# Shaping a minibinder against a uroporphyrinogen III synthase domain

The starting design is a 77-residue minibinder that lays its fourth strand along a target strand, with its second helix packed alongside. The target is a tetrapyrrole biosynthesis uroporphyrinogen III synthase domain-containing protein from Lecanorineae. All structures and effects here are model predictions, untested by experiment.

Target sequence: MSTTANSPNPPIPILLLKSPSPTPRLRRLHPPPNPALPPNLRPHPNPFPYGALIFTSQRSVAAFASALNAPQVVKIREEVADGLGGGGVRLYVVGPATGRALRAVRDERCAGCGIHGGEEAGSGEVLARIMLGEGEGKGAYSLREREGQSMKPALFLVGEKRRDIIPRMLMDPKLPEGERIQVDEMEVYKTGELEEFEFHFTQTLTRTEPETVRWVVVFSPTAGEGMLRGLGWLDKASERVKACIGDPGRRTFVACIGPTTRNYLVQEFGFEPDVIAQKPSPQGVKEGIESFMKERAP

Starting binder: MKRAFLYEFEGDKINIYEIRKDGEKSKEISLEELEKLAKKYEESKNPENYDDDYLIPQLLLEFGKSPINYRIYEIDI

Predicted structure:
Amino acid sequence: MSTTANSPNPPIPILLLKSPSPTPRLRRLHPPPNPALPPNLRPHPNPFPYGALIFTSQRSVAAFASALNAPQVVKIREEVADGLGGGGVRLYVVGPATGRALRAVRDERCAGCGIHGGEEAGSGEVLARIMLGEGEGKGAYSLREREGQSMKPALFLVGEKRRDIIPRMLMDPKLPEGERIQVDEMEVYKTGELEEFEFHFTQTLTRTEPETVRWVVVFSPTAGEGMLRGLGWLDKASERVKACIGDPGRRTFVACIGPTTRNYLVQEFGFEPDVIAQKPSPQGVKEGIESFMKERAP
Amino acid sequence: MKRAFLYEFEGDKINIYEIRKDGEKSKEISLEELEKLAKKYEESKNPENYDDDYLIPQLLLEFGKSPINYRIYEIDI
């Protein structure tokens, strides 16, 4: 039975900031167009020049998959798989979503390649530390040289705009030369899509100025910078959140679906989401939001 | 291509508006059709890697169960 008598409460906006699926299971559509990867990414007559590939975005994984699915590469797919897996190429990945996308590609096209990071690496900083030997059971990337294999550079598949923490840490001149990891960057997607996100997000924020409360929900680390910037909560000089998020009059709140996204936001921006779903599910998000609002009700 | 949508609950239907510069396009979907889309979601998948073809239907169903009047916006990253 409805309890509303004369006028409904104003609607509560829920702004869902989602990323595209990393797996095309239901869609056989190609990912958005990416630049073609150079032939030197594929192991063909010469040894593959990289000992590692680094991924921080599902779009980088999509570019890698597109390169592997090129007709001229498919014709030699067993040689490619042998060159990557048999060559000991390591796949380093930030975050569980990108990691799962990469595993699907790895299992199909280069099953011999080990995957490192994923859920264990919530940020580029953590991934770089893993590559340098921090973490249980893996050993530093540089230790392969001591086992009779020459240490090849790592290839970082990046977008037009990217953070530089990974190359900066891996090539830090303070590291011993034998532990330093050369990183080559290859731009494999444009960030014009990020600018389009900021337009839509800003437009939606304008439409949804809250009388009481508004929610922004993030499902992956990739939304973090754009969200904080669009909300006006990111200090340009420090790239960390402003003190204003502590204002008791704040009416826009952030929920995230799980700990990987939360850890990224805290590590990279110093931002603690207002809600972290107790169960990382749509139900958990809704329950967390409603519990938060009940505790704040006047 | 990045898109934005507004979802409004109306009884046993959901109105869908694609937010565009030249106006909006509208469509409606029944809760029955929405439930069909949502059934394809596999609970074993980590929600931080949800396929957006299933994530949105599940979220719409959950928020739609509430007596709170939500207005759902979807924004591609």

Binder residues 69 to 77 form backbone hydrogen bonds with target I12, I14, L16 and K18. On helix 2, binder L55, L59 and F63 cover a hydrophobic surface that includes target I14, L16, F219 and P282. The binder's N-terminus lies near target E196 and H200.

## The chain ends and flanking contacts

Round 1 changes the binder from K to R at position 2, F to Y at 63 and D to V at 76. K2 rests against target E193, E196 and F197, F63 against I14, K286 and I289, and D76 forms a salt bridge with target K18. Under these substitutions, predicted affinity goes down, so the starting design remains the current lead. R2 gains a salt bridge to target E193, but Y63 loses I289 and V76 cannot pair with K18. The losses may outweigh the gain.

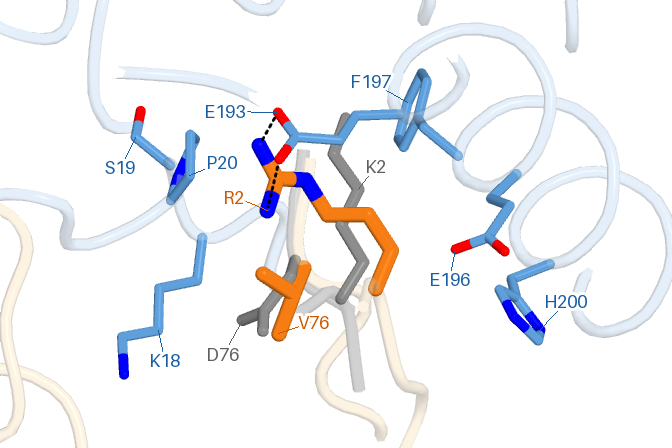
K to R at 2 and D to V at 76 near target K18, E193 and E196, with old side chains gray, new ones orange and target residues blue. Here and below, any dashes link polar atoms that lie close in one sampled model; the discussion ignores those that don't recur across predictions.

Round 2 tries K to Y at position 45, Q to K at 58 and I to V at 77. K45 has no lasting contact, Q58 touches target P282, and I77 meets target L17, K18, S19 and A223. When this set is modeled, the complex is stabilized, and the design becomes the current lead. Y45 hydrogen-bonds to the backbone of target P280, K58 stays on P282, and V77 trades S19 for F197. Binder Y41 also reaches P282. Any of these new contacts could contribute.

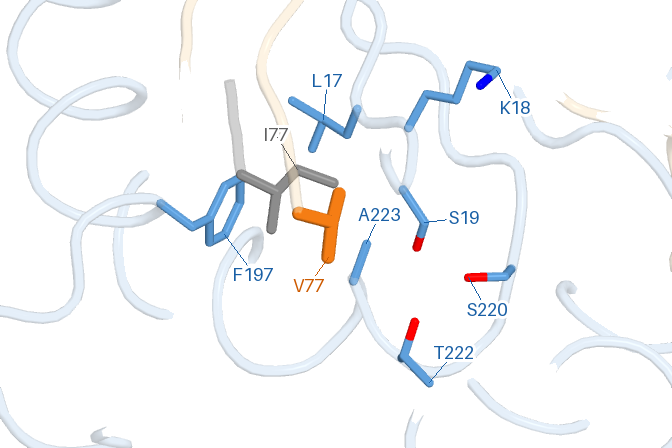
I to V at 77 among target L17, K18, F197 and A223.

Round 3 makes K to S at position 2, F to K at 5 and Y to N at 45. K2 contacts target E196 and H200, F5 lies on R27 and H30, and Y45 bonds to P280. Edited this way, the binder is expected to bind less strongly. S2 still touches target E196, but K5 and N45 find no partner and the binder shifts. Losing the aromatic contacts may be the cost.

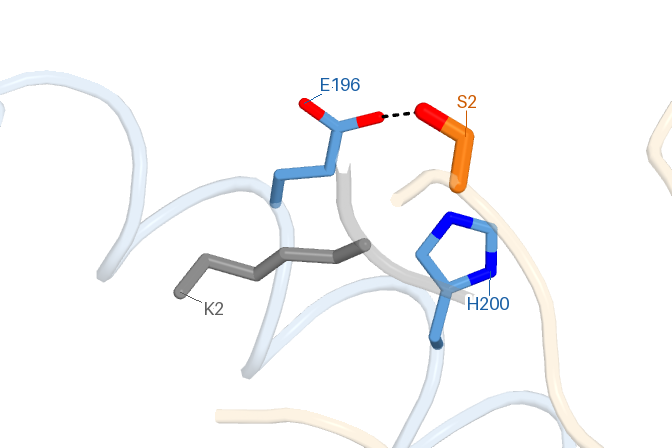
K to S at 2 beside target E196 and H200, with the old binder overlaid on the new pose.

## The paired strand and the surrounding surface

Round 4 brings E to V at position 28, Y to S at 54 and Y to Q at 73. E28 grazes target L29, Y54 hydrogen-bonds to R25, and Y73 covers L15, T204 and T208. Compared with the current lead, these substitutions produce looser predicted binding. V28 and S54 make no steady contact, and Q73 keeps the strand pairing but loses the packing. Backbone bonds alone may not be enough here.

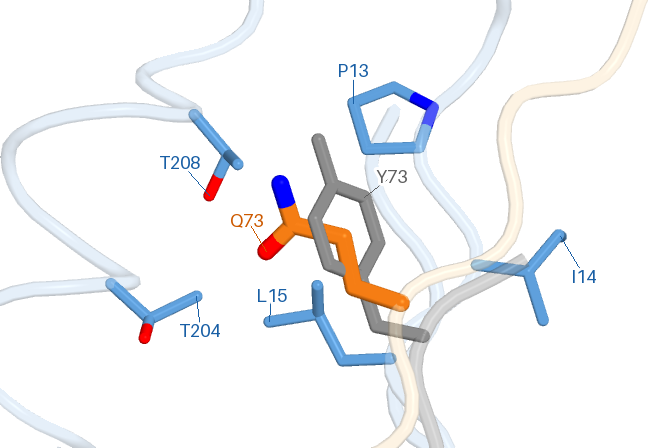
Y to Q at 73 beside target L15, T204 and T208.

Round 5 tests R to Y at position 3, F to A at 5 and D to N at 76. R3 bonds to the backbone of target H30 and P31, F5 touches R27 and H30, and D76 meets P20 and pairs with R27. In the screen, this set is predicted to leave binding about unchanged, and it is not kept. The pose moves, A5 loses contact, Y3 finds target E196 and H200, and N76 touches K18. New contacts may offset the losses, and none of the three old side chains seems indispensable.

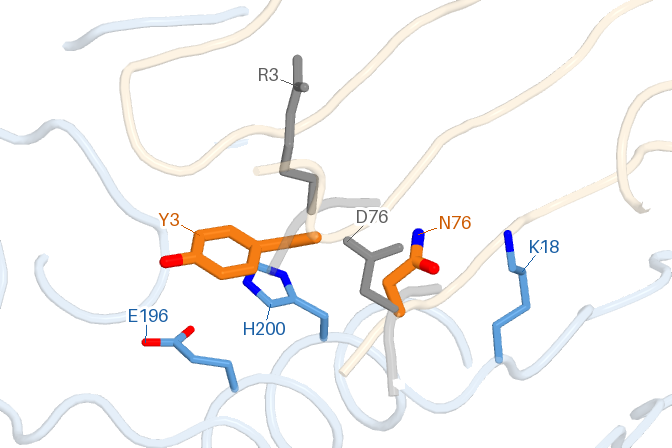
R to Y at 3 and D to N at 76 near target K18, E196 and H200, with the old binder overlaid on the new pose.

Round 6 introduces K to M at position 58, I to V at 68 and Y to H at 73. K58 touches target P282, I68 meets I12 and E290, and Y73 covers L15, T204 and T208. With these substitutions, the binder likely falls below the current lead in predicted binding. M58 and H73 keep the same partners, while V68 loses target E290. The smaller side chains at 68 and 73 may pack less fully.

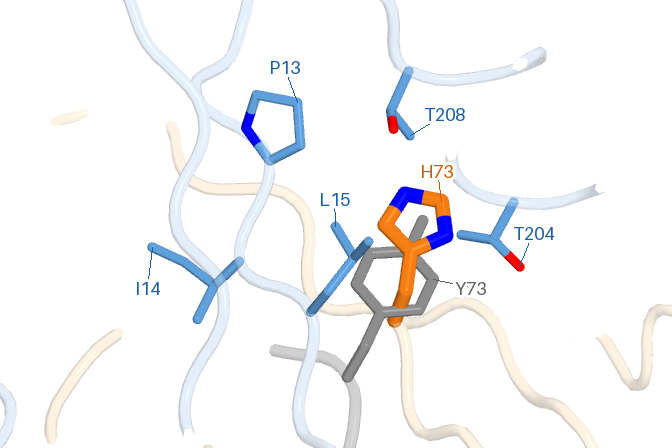
Y to H at 73 against target L15, T204 and T208.

Round 7 combines K to R at position 2, L to K at 34 and K to E at 40. Only K2 contacts the target, at E196 and H200, and it sits near the like charge of target R59. Under these changes, computed affinity drops. R2 again pairs with target E193, but the binder shifts and its Y41 leaves target P282. Placing a charge at 34 might disturb the binder's own packing, though the contacts do not settle the cause.

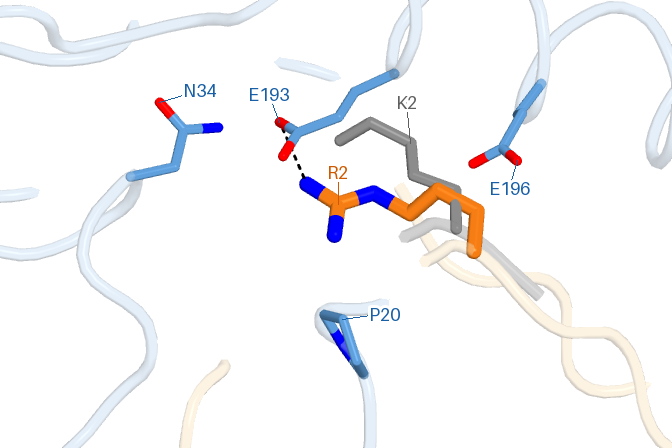
K to R at 2 near target E193 and E196, with the old binder overlaid on the new pose.

Round 8 shortens three side chains: L to V at position 59, I to V at 72 and E to D at 74. L59 sits on target L16, F219 and P282, I72 on I14 and L16, and E74 pairs with R27. When this is modeled, the complex is destabilized. V59 loses target F219, V72 loses I14, and D74 switches to K18. The valines probably lack the reach to fill this hydrophobic patch.

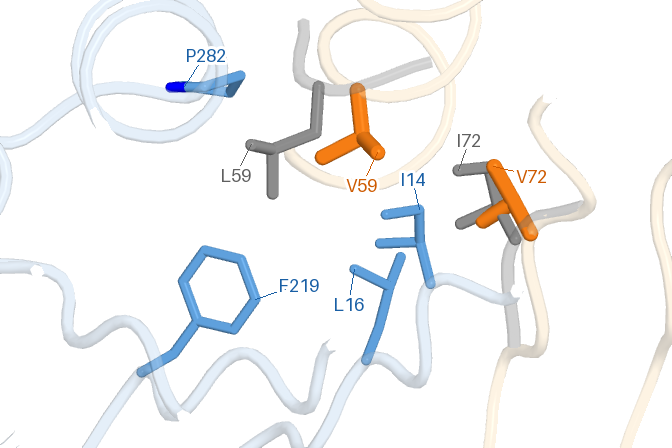
L to V at 59 and I to V at 72 among target I14, L16, F219 and P282.

Round 9 makes M to K at position 1, R to T at 3 and K to L at 58. M1 touches target P33, R3 holds H30 and P31, and K58 meets P282. So edited, the binder is predicted to bind less strongly. K1 and T3 only brush the target, while L58 keeps P282. A looser N-terminus is one possible reason.

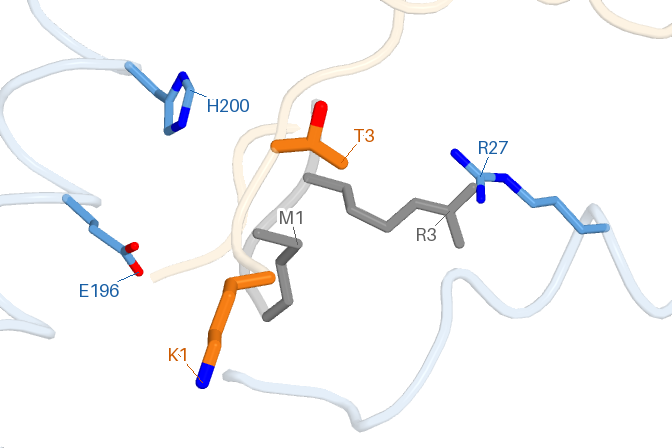
R to T at 3 and M to K at 1 near target R27, E196 and H200, with the old binder overlaid on the new pose.

Round 10 tries R to I at position 3, Y to E at 7, I to T at 16 and I to L at 72. R3 holds target H30 and P31, Y7 rests on L26, and I72 on I14 and L16. Binder I16 skims target L26, L29 and H30. Relative to the current lead, the set gives looser modeled binding. I3 and T16 lack partners, L72 keeps its own, and E7 pairs with target R207. The binder's sheet seems to settle into a less favorable position.

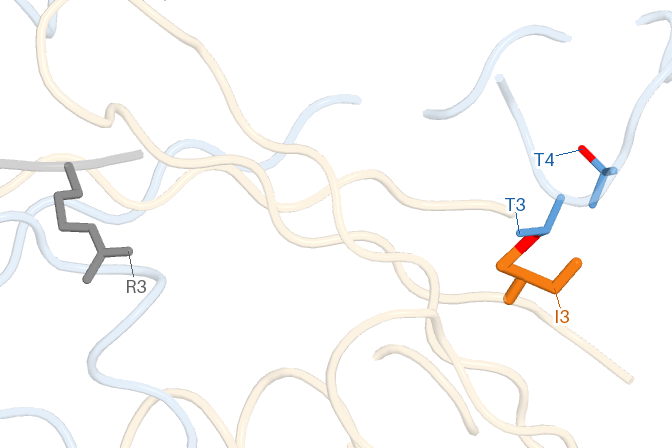
R to I at 3 with target T3 and T4, the old binder overlaid on the new pose.

## Helix 2 and the surface beneath it

Round 11 tests A to K at position 4, D to H at 52 and L to T at 55. A4 touches target H200, D52 grazes K18, and L55 lies on K18, F219 and P282. The screen predicts weaker binding. K4 hydrogen-bonds to target Q203, H52 stays marginal, and T55 hardly reaches F219 and P282. A small polar side chain probably covers these rings poorly.

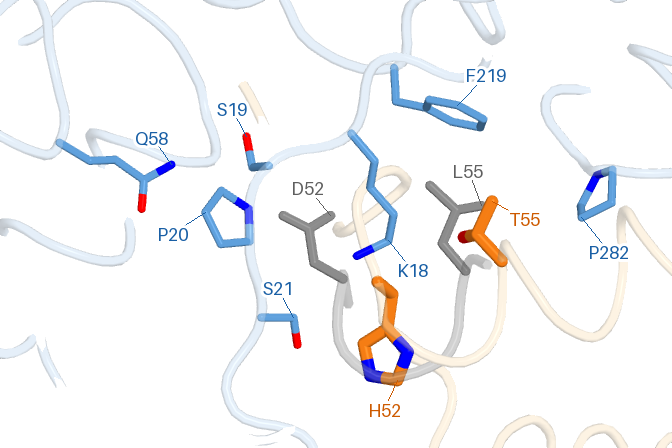
L to T at 55 and D to H at 52 near target K18, F219 and P282.

Round 12 brings R to H at position 3, F to E at 63 and D to F at 76. R3 bonds to target H30 and P31, F63 meets I14, K286 and I289, and D76 contacts P20 and R27. With these substitutions, predicted binding falls far below that of the current lead. H3 is unengaged, F76 touches target K18, and E63 only skims K286. Putting a charge beside the target's isoleucines is a likely contributor, since burying it means stripping away its water.

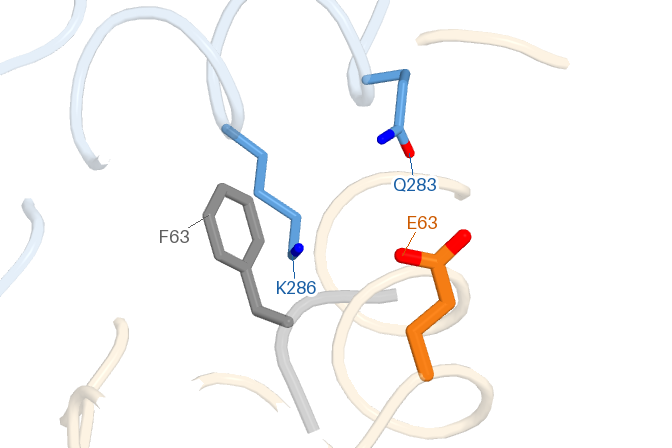
F to E at 63 near target Q283 and K286, with the old binder overlaid on the new pose.

Round 13 combines R to Y at position 3, D to G at 53 and L to K at 60. R3 holds target H30 and P31, D53 hydrogen-bonds to S21 and T23, and L60 grazes L26. Under this set, predicted affinity drops sharply. The pose shifts, Y3 and G53 lack partners, and K60 brushes target L16. Y3 is tolerated in round 5, so suspicion falls on helix 2, which a flexible glycine and a new charge may unsettle.

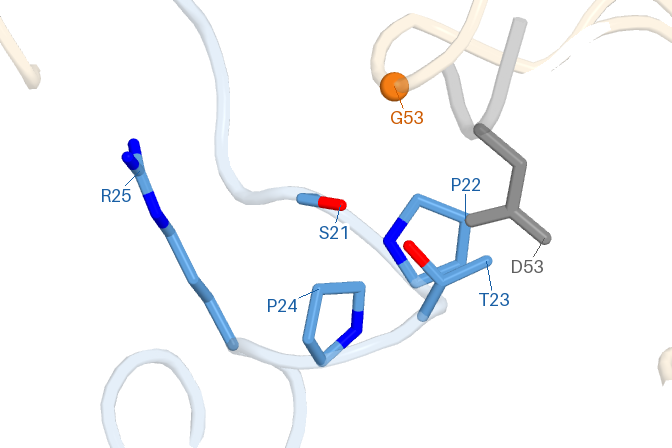
D to G at 53 beside target S21, T23 and R25.

Round 14 makes R to Q at position 3, Y to R at 7, D to E at 53 and L to V at 55. R3 contacts target H30 and P31, Y7 meets L26, D53 bonds to S21 and T23, and L55 covers K18, F219 and P282. When these are modeled, the complex is greatly destabilized. Only V55 stays engaged, on target F219 and P282. Losing several holds between target S21 and P31 probably adds up.

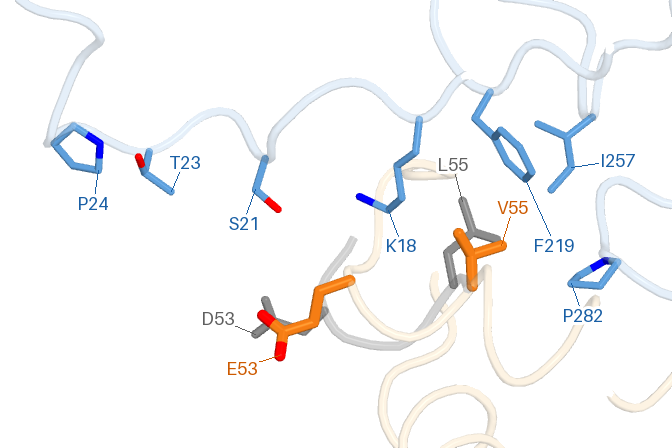
L to V at 55 and D to E at 53 near target K18, S21, T23 and F219.

Round 15 introduces K to E at position 27, L to R at 59 and D to G at 76. K27 touches target L29, L59 covers L16, F219 and P282, and D76 meets P20 and R27. With these changes, the binder is expected to bind far less strongly. E27 and G76 have little or no contact, and binder R59 retains only target P282. As in round 8, the site appears to prefer leucine's hydrophobic bulk.

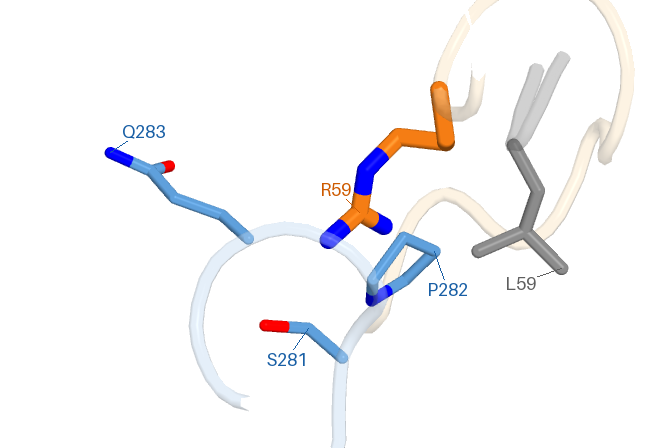
L to R at 59 near target S281, P282 and Q283, with the old binder overlaid on the new pose.

Round 16 tries K to D at position 40, N to D at 49, I to A at 56 and P to L at 57. K40 and N49 have no steady partners, I56 touches target K18, and P57 grazes L26. Compared with the current lead, this set produces tighter predicted binding and is kept. In a shifted pose, D49 makes a backbone hydrogen bond with target R25, A56 meets K18 and F219, and L57 rests on L26. D40 stays free. Removing proline may regularize the helix and alanine may let it sit closer, but neither effect is isolated.

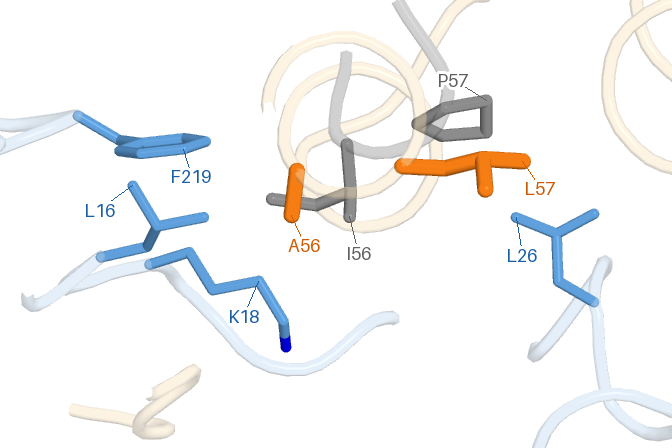
I to A at 56 and P to L at 57 among target L16, K18, L26 and F219.

## What the target asks of a binder

The best design overall carries the substitutions of rounds 2 and 16: MKRAFLYEFEGDKINIYEIRKDGEKSKEISLEELEKLAKDYEESYNPEDYDDDYLALKLLLEFGKSPINYRIYEIDV

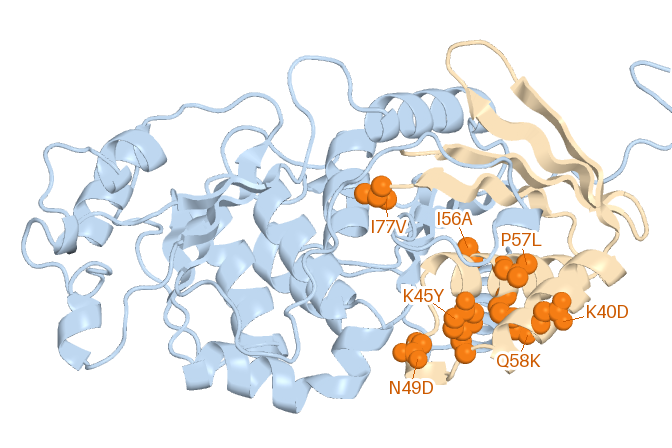
The final complex, with the target pale blue, the binder pale orange and side chains that differ from the start as orange spheres.

The predictions favor a binder strand paired with target residues 12 to 18 and backed by substantial side chains: isoleucine at 72, tyrosine at 73, and the unvaried Y70 and I75. Valine suffices at 77. On helix 2 they favor leucines at 55 and 59 over target F219 and P282, and phenylalanine at 63 against target I14 and I289.

Around that core, the preferred design keeps binder D53 as a polar partner, now for target K18, and combines a small A56 with a hydrophobic L57. Binder Y45 and D49 engage target R25. Because substitutions come in groups, these individual preferences remain inferences.

The predictions argue against shortening the core side chains, making them polar or charged, or putting glycine in helix 2. New salt bridges at the rim do not rescue the designs that gain them while losing packing elsewhere.